Student: The target is a YybH family protein from Azovibrio restrictus, with this sequence: MNPPAPPLFATPEDAESAFYDAIAKGDLEALMAVWSEDEEVICTHPTGQQLQGLAAIRESWRQVLATTRLQINGNRIAQWQGMLLSVHQIVEHLQVGEEITGPLQATNVFTRGPHGWRLVCRHSSAAAEPTVSEGEHRVLH

The starting minibinder is: QSEEELEEELREIVEEFIERYKNQGIDEDELREAAEEVLEKVKEEDDEDPKQRLYAQLFPALIKLLARRRRR

Structure prediction before any mutation:
Amino acid sequence: MNPPAPPLFATPEDAESAFYDAIAKGDLEALMAVWSEDEEVICTHPTGQQLQGLAAIRESWRQVLATTRLQINGNRIAQWQGMLLSVHQIVEHLQVGEEITGPLQATNVFTRGPHGWRLVCRHSSAAAEPTVSEGEHRVLH
Amino acid sequence: QSEEELEEELREIVEEFIERYKNQGIDEDELREAAEEVLEKVKEEDDEDPKQRLYAQLFPALIKLLARRRRR
């Protein structure tokens, strides 16, 4: 009996939906299937912990999923997509039991490979967004 | 790695976590109390990777603190 094929994510949006769905189900194997096996991978949690590589990411998410019944509802507020790379800015609200909290900010980065799109970098933070005065232009120094 | 060096590393993680969130709408005393409780539990366990355990337990603690953050 042949092993099942890896999941195909035809769009970066499909890969991102699979990421959040795996977290809601507490499905570590589905979650790890979203991450690239062919490139460097990095995940930074809101705690400030930076994880490099699939083994570190798996162990961290295993413990998070084991200790927390977590659902993340994300609203993509920006997306920059090329042929091989997609960068998403997400506003997230977390649900733990009946409590809902947020917003959290996340940047998810996907690359396209032979089995479709895969997550290569996630950075998440609970920091408040900077305030920008109306009409002010950015000044580069 | 000596026990003193490990304890200093665990303390540094806690202090960096507190610094990250103390001006983010979370009461500083509640933030410290939650982080210190996690640290004490991690130090009580005979764990081969106490730094990873500390980070893993700070994550749900942060979620609870953010859920209690109130607007006036």

All structures and binding effects here come from computer predictions, not measurements.

The first design makes the edit I13M. Binder I13, in helix 1, has no stable contact with the target. What happens?

Tutor: The predicted effect is negative, so the starting design remains the incumbent. M13 makes no stable contact either, and the contacts leave the drop unexplained.

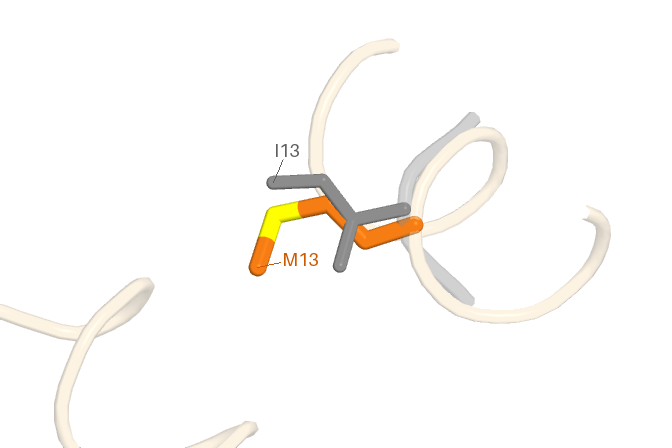
I13M, with no target residue near enough to draw; close-ups show old side chains gray, new ones orange and target residues blue. Each close-up shows one of several predicted models, with close polar atoms joined by dashes; only those that persist from model to model count as bonds in the text.

Student: What about P60K? This helix 3 proline only grazes target T67 and T68.

Tutor: It scores about level with the incumbent and is not kept. The longer lysine packs against both threonines, and binder L66 gains target L104, without a clear net benefit.

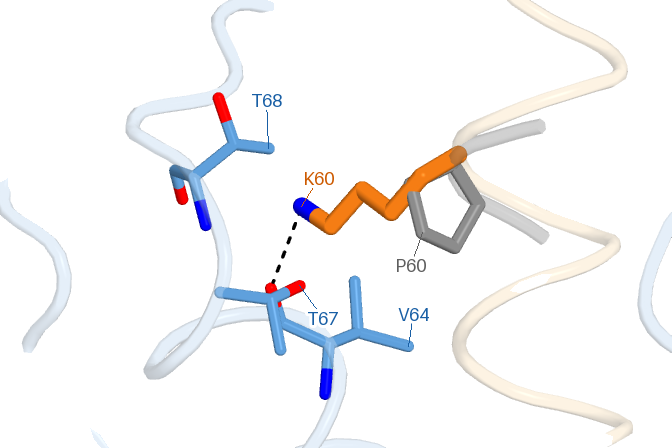
P60K with target V64, T67 and T68.

Student: And Y55N, where the helix 3 tyrosine rests against target Q49?

Tutor: That is predicted to diminish binding sharply. No reliable bound arrangement emerges, so there are no new contacts to read. This design may depend on packing that the smaller asparagine cannot supply here.

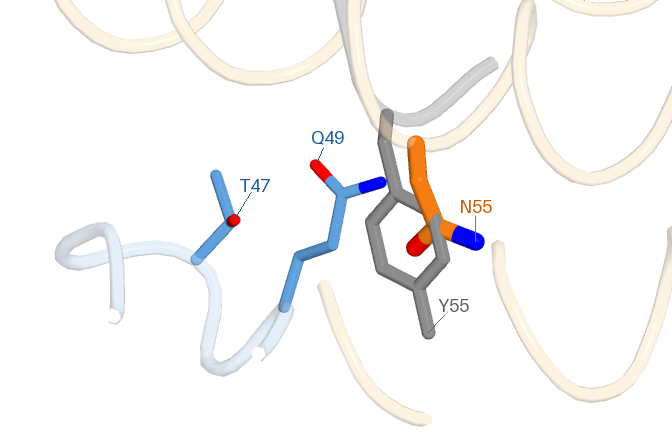
Y55N with target T47 and Q49.

Student: Next come F17Y, Y55K, F59Y and I63Y together. F17 in helix 1 touches target T47. In helix 3, Y55 meets target Q49, F59 lies against H45, P46, T47 and V64, and I63 against L94 and V96.

Tutor: The predicted effect is strongly negative, and the binder's placement becomes uncertain. Hydroxyls at 59 and 63 could be costly on a largely nonpolar surface, but no single edit can be blamed.

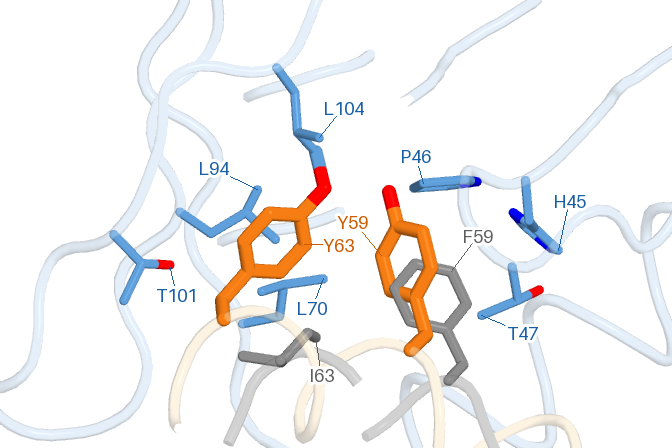
F59Y and I63Y with target H45, P46, T47, L70, L94, T101 and L104.

Student: How does L62V fare? This helix 3 leucine sits against target P46.

Tutor: It scores far below the incumbent. V62 has no lasting target contact. Valine is probably too short to reach the proline ring, and its branching near the backbone suits a helix less well.

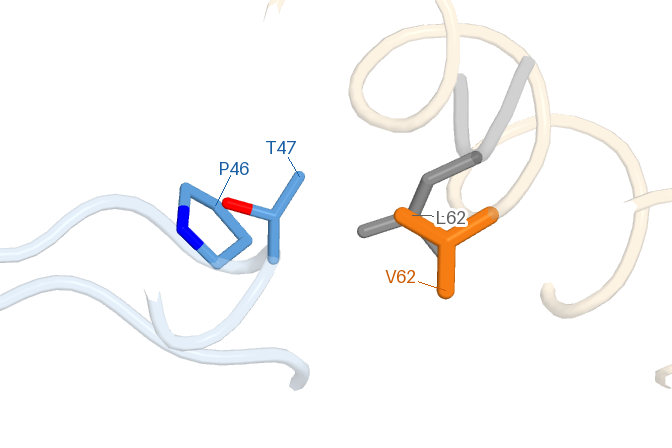
L62V with target P46 and T47.

Student: In helix 1, Y21 hydrogen-bonds to the backbone of target P46 and packs against P46 and A126. What does Y21E do?

Tutor: It is predicted to diminish binding greatly, and the complex cannot be modelled with confidence. A charged glutamate cannot donate a hydrogen bond to a backbone carbonyl, which may make it a poor partner for P46.

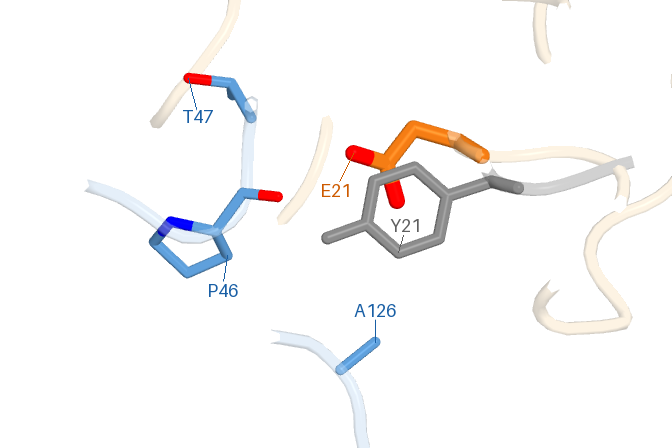
Y21E with target P46, T47 and A126.

Student: Consider R20Y, Y21L, A56V and L58A. In helix 1, R20 skims target P46, T47 and G48, while Y21 holds P46 and A126. In helix 3, A56 meets target Q63 and L58 brushes T47.

Tutor: This design falls far below the incumbent, with no dependable binding geometry. Leucine cannot make the side-chain hydrogen bond at 21, though any of the other edits could also contribute.

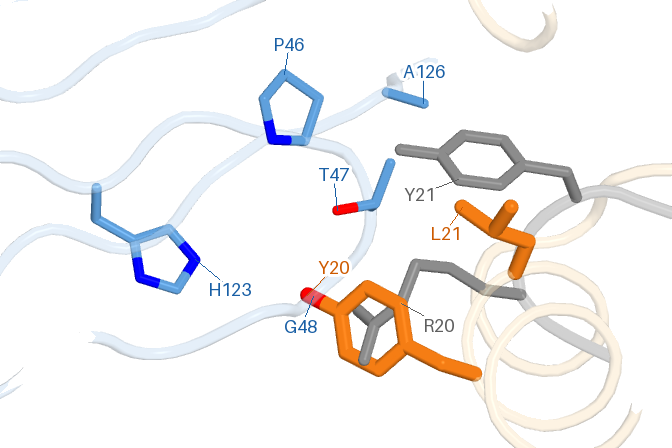
R20Y and Y21L with target P46, T47, G48, H123 and A126.

Student: What about A67K, where the helix 3 alanine touches target E99?

Tutor: The predicted effect is positive, making this the incumbent. K67 still packs against E99 and adds a hydrogen bond from its backbone to target T101, although binder I63 loses target V96. A long, positive side chain plausibly suits the neighboring glutamate.

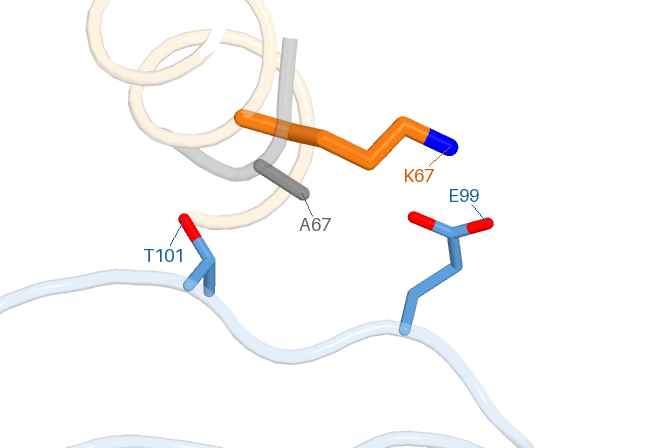
A67K with target E99 and T101.

Student: With K67 in place, what does L62V do to the leucine resting on target P46?

Tutor: It scores below the incumbent. V62 only grazes target P46, T47 and L104. Binder R20, F59 and I63 gain contacts, while Y21 loses a hydrogen bond to target A126. Valine's shorter reach again seems the likely problem.

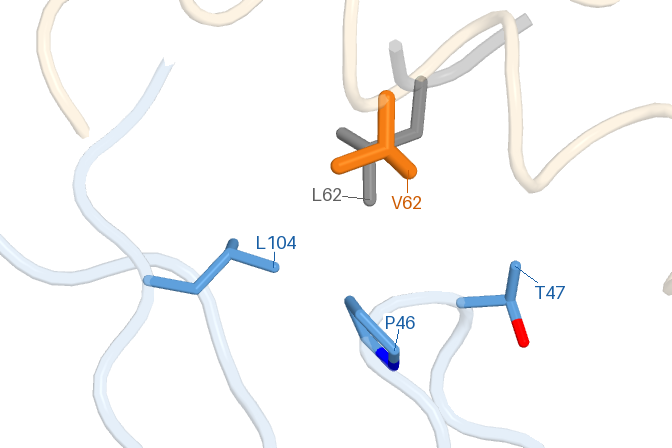
L62V with target P46, T47 and L104.

Student: Next are L58I, R69I and R70K. L58 brushes target T47. In the loop after helix 3, R69 skims target G102, P103 and A126, and R70 hydrogen-bonds to the backbone of I100.

Tutor: Together they are predicted to diminish binding severely, leaving no trustworthy placement. The arginines may help secure the binder's tail against the target backbone, but their roles are not isolated.

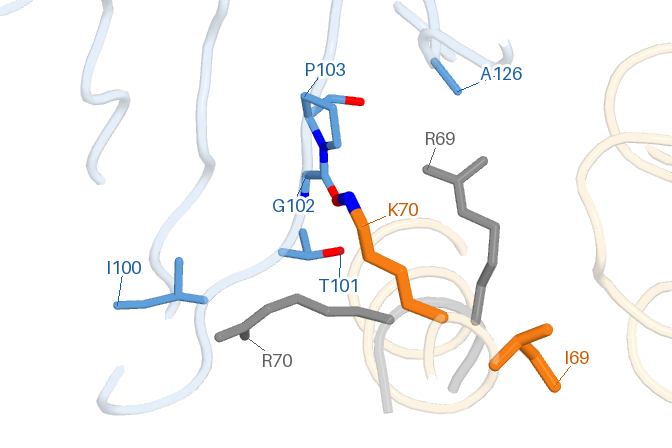
R70K and R69I with target I100, T101, G102, P103 and A126.

Student: And R20Y, F59L and R69V? R20 lightly touches target P46 through G48, F59 covers H45, P46, T47 and V64, and R69 skims G102, P103 and A126.

Tutor: The predicted effect is strongly negative. L59 keeps the other contacts but loses H45, Y20 just reaches target S125, and V69 makes no stable contact. Binder R70 gains a hydrogen bond to target P103. Leucine may fill the phenylalanine's space poorly, though both arginine replacements could matter too.

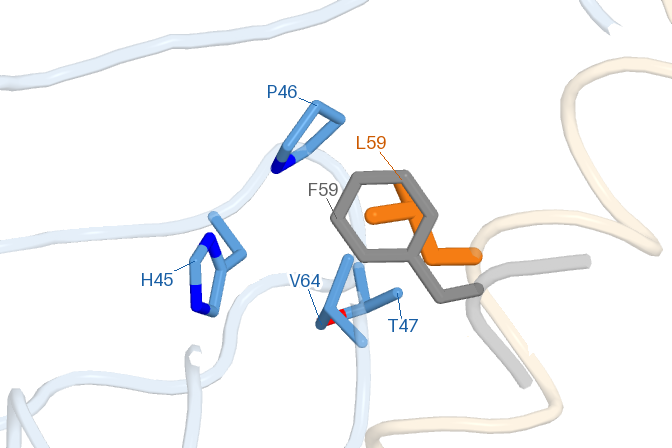
F59L with target H45, P46, T47 and V64.

Student: Now take Y21Q, Q24A and Y55N. Y21 packs against target P46 and A126 and hydrogen-bonds to their backbones. Q24, in the loop after helix 1, grazes target A127, and Y55 rests on Q49.

Tutor: The combination is predicted to boost binding and becomes the incumbent. Q21 retains the P46 hydrogen bond, A24 packs against A126, and N55 keeps Q49. Binder R20 now packs against target T47 and G48 and hydrogen-bonds to H123. Smaller side chains may let the binder settle differently, with glutamine's amide still a donor. Y55N was strongly unfavorable alone in the starting design, so its effect appears to depend on context.

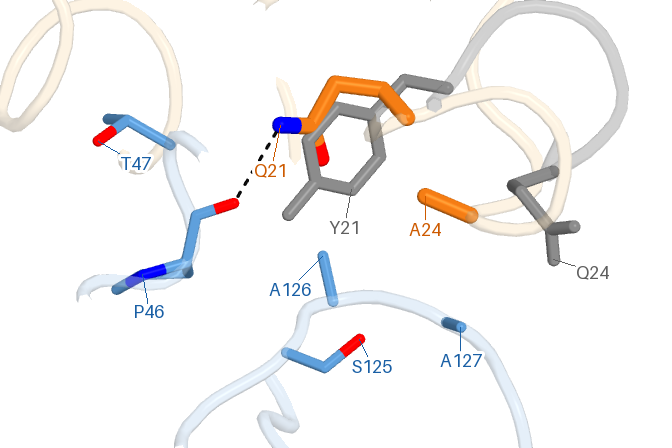
Y21Q and Q24A with target P46, T47, S125, A126 and A127.

Student: What does I13M do in this incumbent, where I13 still has no stable target contact?

Tutor: The predicted effect is roughly neutral, so it is left out. M13 finds no lasting partner either.

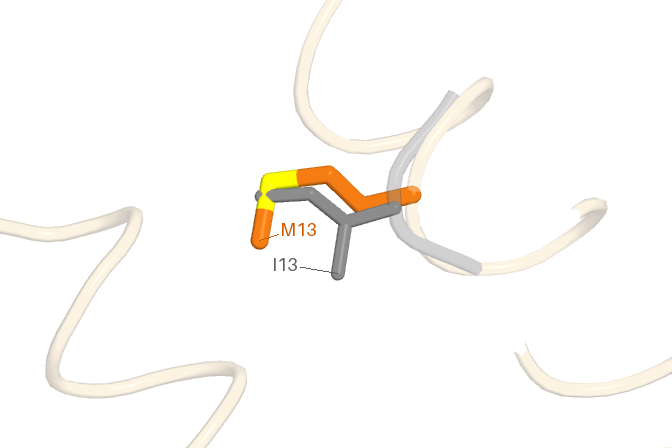
I13M, with no target residue close enough to show.

Student: Then N55Y, F59V and K67N? N55 touches target Q49, and F59 now covers P46, V64 and L70. K67 forms a salt bridge with target E99 and meets T101 through packing and a backbone hydrogen bond.

Tutor: That scores far below the incumbent. Y55 keeps Q49, but V59 retains only V64, and N67 trades the salt bridge for a hydrogen bond. Binder L66 gains target T101, while R20 and L62 lose packing against T47. Reduced nonpolar coverage and the lost charge pair are plausible causes, but cannot be separated from the edit at 55.

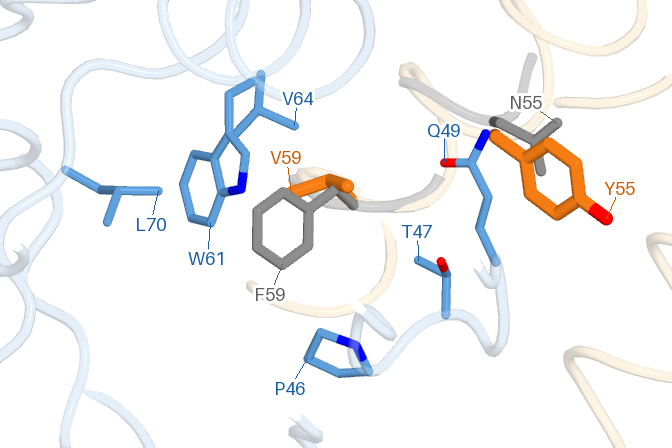
F59V and N55Y with target P46, T47, Q49, W61, V64 and L70.

Student: D49 sits in the loop before helix 3 with no stable target contact. How does D49Y fare?

Tutor: It is predicted to diminish binding. Y49 finds no partner. Binder R69 gains a hydrogen bond to target A127, but N23 loses its backbone bond to target A128, and Q52 loses packing against E59 and Q63. The effect may be indirect, through a shift in how the binder sits.

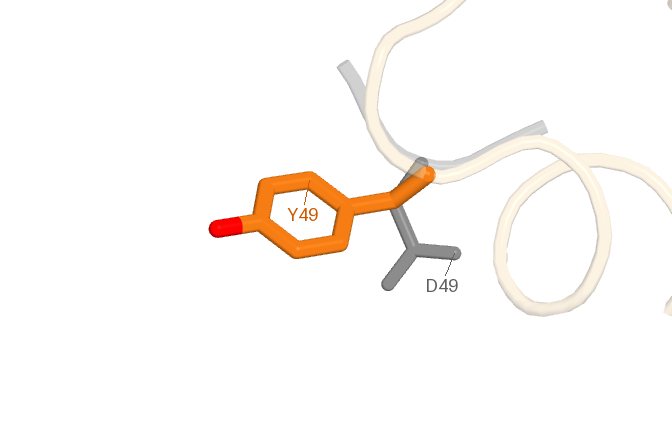
D49Y, with no target residue within drawing range.

Student: What about P60K in this background, with the proline still grazing target T67 and T68?

Tutor: Here it scores above the incumbent and is carried forward. K60 packs against T67, while binder L66 loses target L104. Lysine offers reach and restores a backbone hydrogen-bond donor within the helix. That may help, although the contacts do not explain why it was neutral earlier.

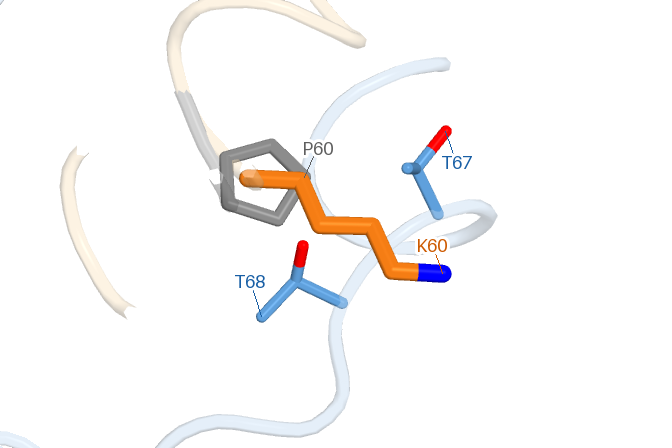
P60K with target T67 and T68.

Student: Now consider I13M, D49Y, Q52A and Q57L. I13 and D49 lack stable target contacts. In helix 3, Q52 hydrogen-bonds to target Q49 and packs against E59, S60 and Q63, while Q57 brushes T67.

Tutor: The predicted effect is positive, and this becomes the incumbent. M13 now packs against target Q49, Y49 against E59, and A52 against E59 and Q63, while L57 still only brushes T67. Binder D47 hydrogen-bonds to target Q63, and R53 engages Q63 and T67. Some contacts disappear, including binder F59's with target H45. Trimming residue 52 may let its neighbors approach the target helix, but the credit belongs to the group, since neither I13M nor D49Y helped alone.

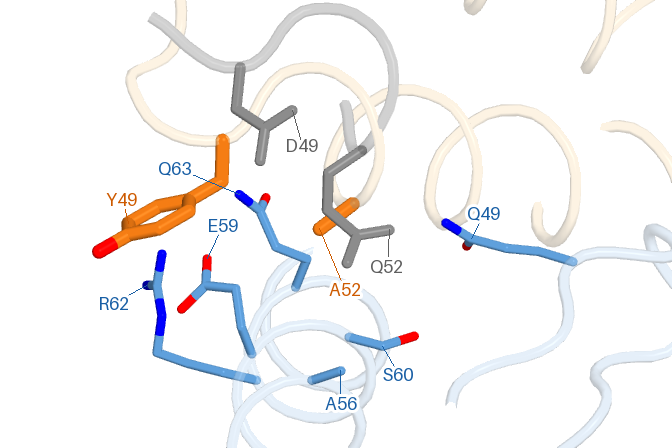
Q52A and D49Y with target Q49, A56, E59, S60, R62 and Q63.

Student: Which design is best overall?

Tutor: That one, which scores far above the start and has a confidently predicted interface. It carries I13M, Y21Q, Q24A, D49Y, Q52A, Y55N, Q57L, P60K and A67K: QSEEELEEELREMVEEFIERQKNAGIDEDELREAAEEVLEKVKEEDDEYPKARLNALLFKALIKLLKRRRRR

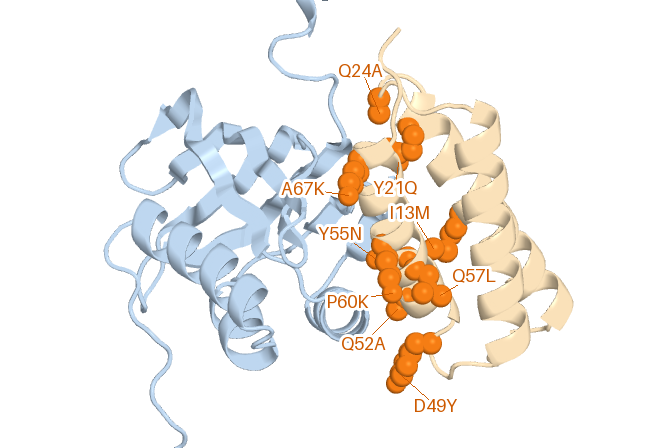
The final complex, with the target pale blue, the binder pale orange and side chains that differ from the start as orange spheres.

Student: So what does this target want from a binder?

Tutor: The predictions favor nonpolar coverage of target P46 and T47, supplied by binder F17, L58, F59 and L62. F59 also reaches target V64, and I63 covers L94 and V96. Leucine is preferred to valine at 62 in both backgrounds. Every design replacing F59 scores far lower, though always with other edits present.

Around that core, they favor a hydrogen-bond donor at binder 21 for the target P46 backbone, and lysine at 67 beside target E99. In the final model, binder R20 hydrogen-bonds to target H123 and S124, and R69 pairs with E129. Lysine at 60, against target T67, helps in the later background. Small residues at 24, 52 and 55, with methionine at 13 and tyrosine at 49, are favored only within combinations.

The predictions argue against glutamate at 21 or valine at 62, and suggest caution in replacing F59 or those arginines. They also warn against assuming that an edit's effect carries over once its surroundings change.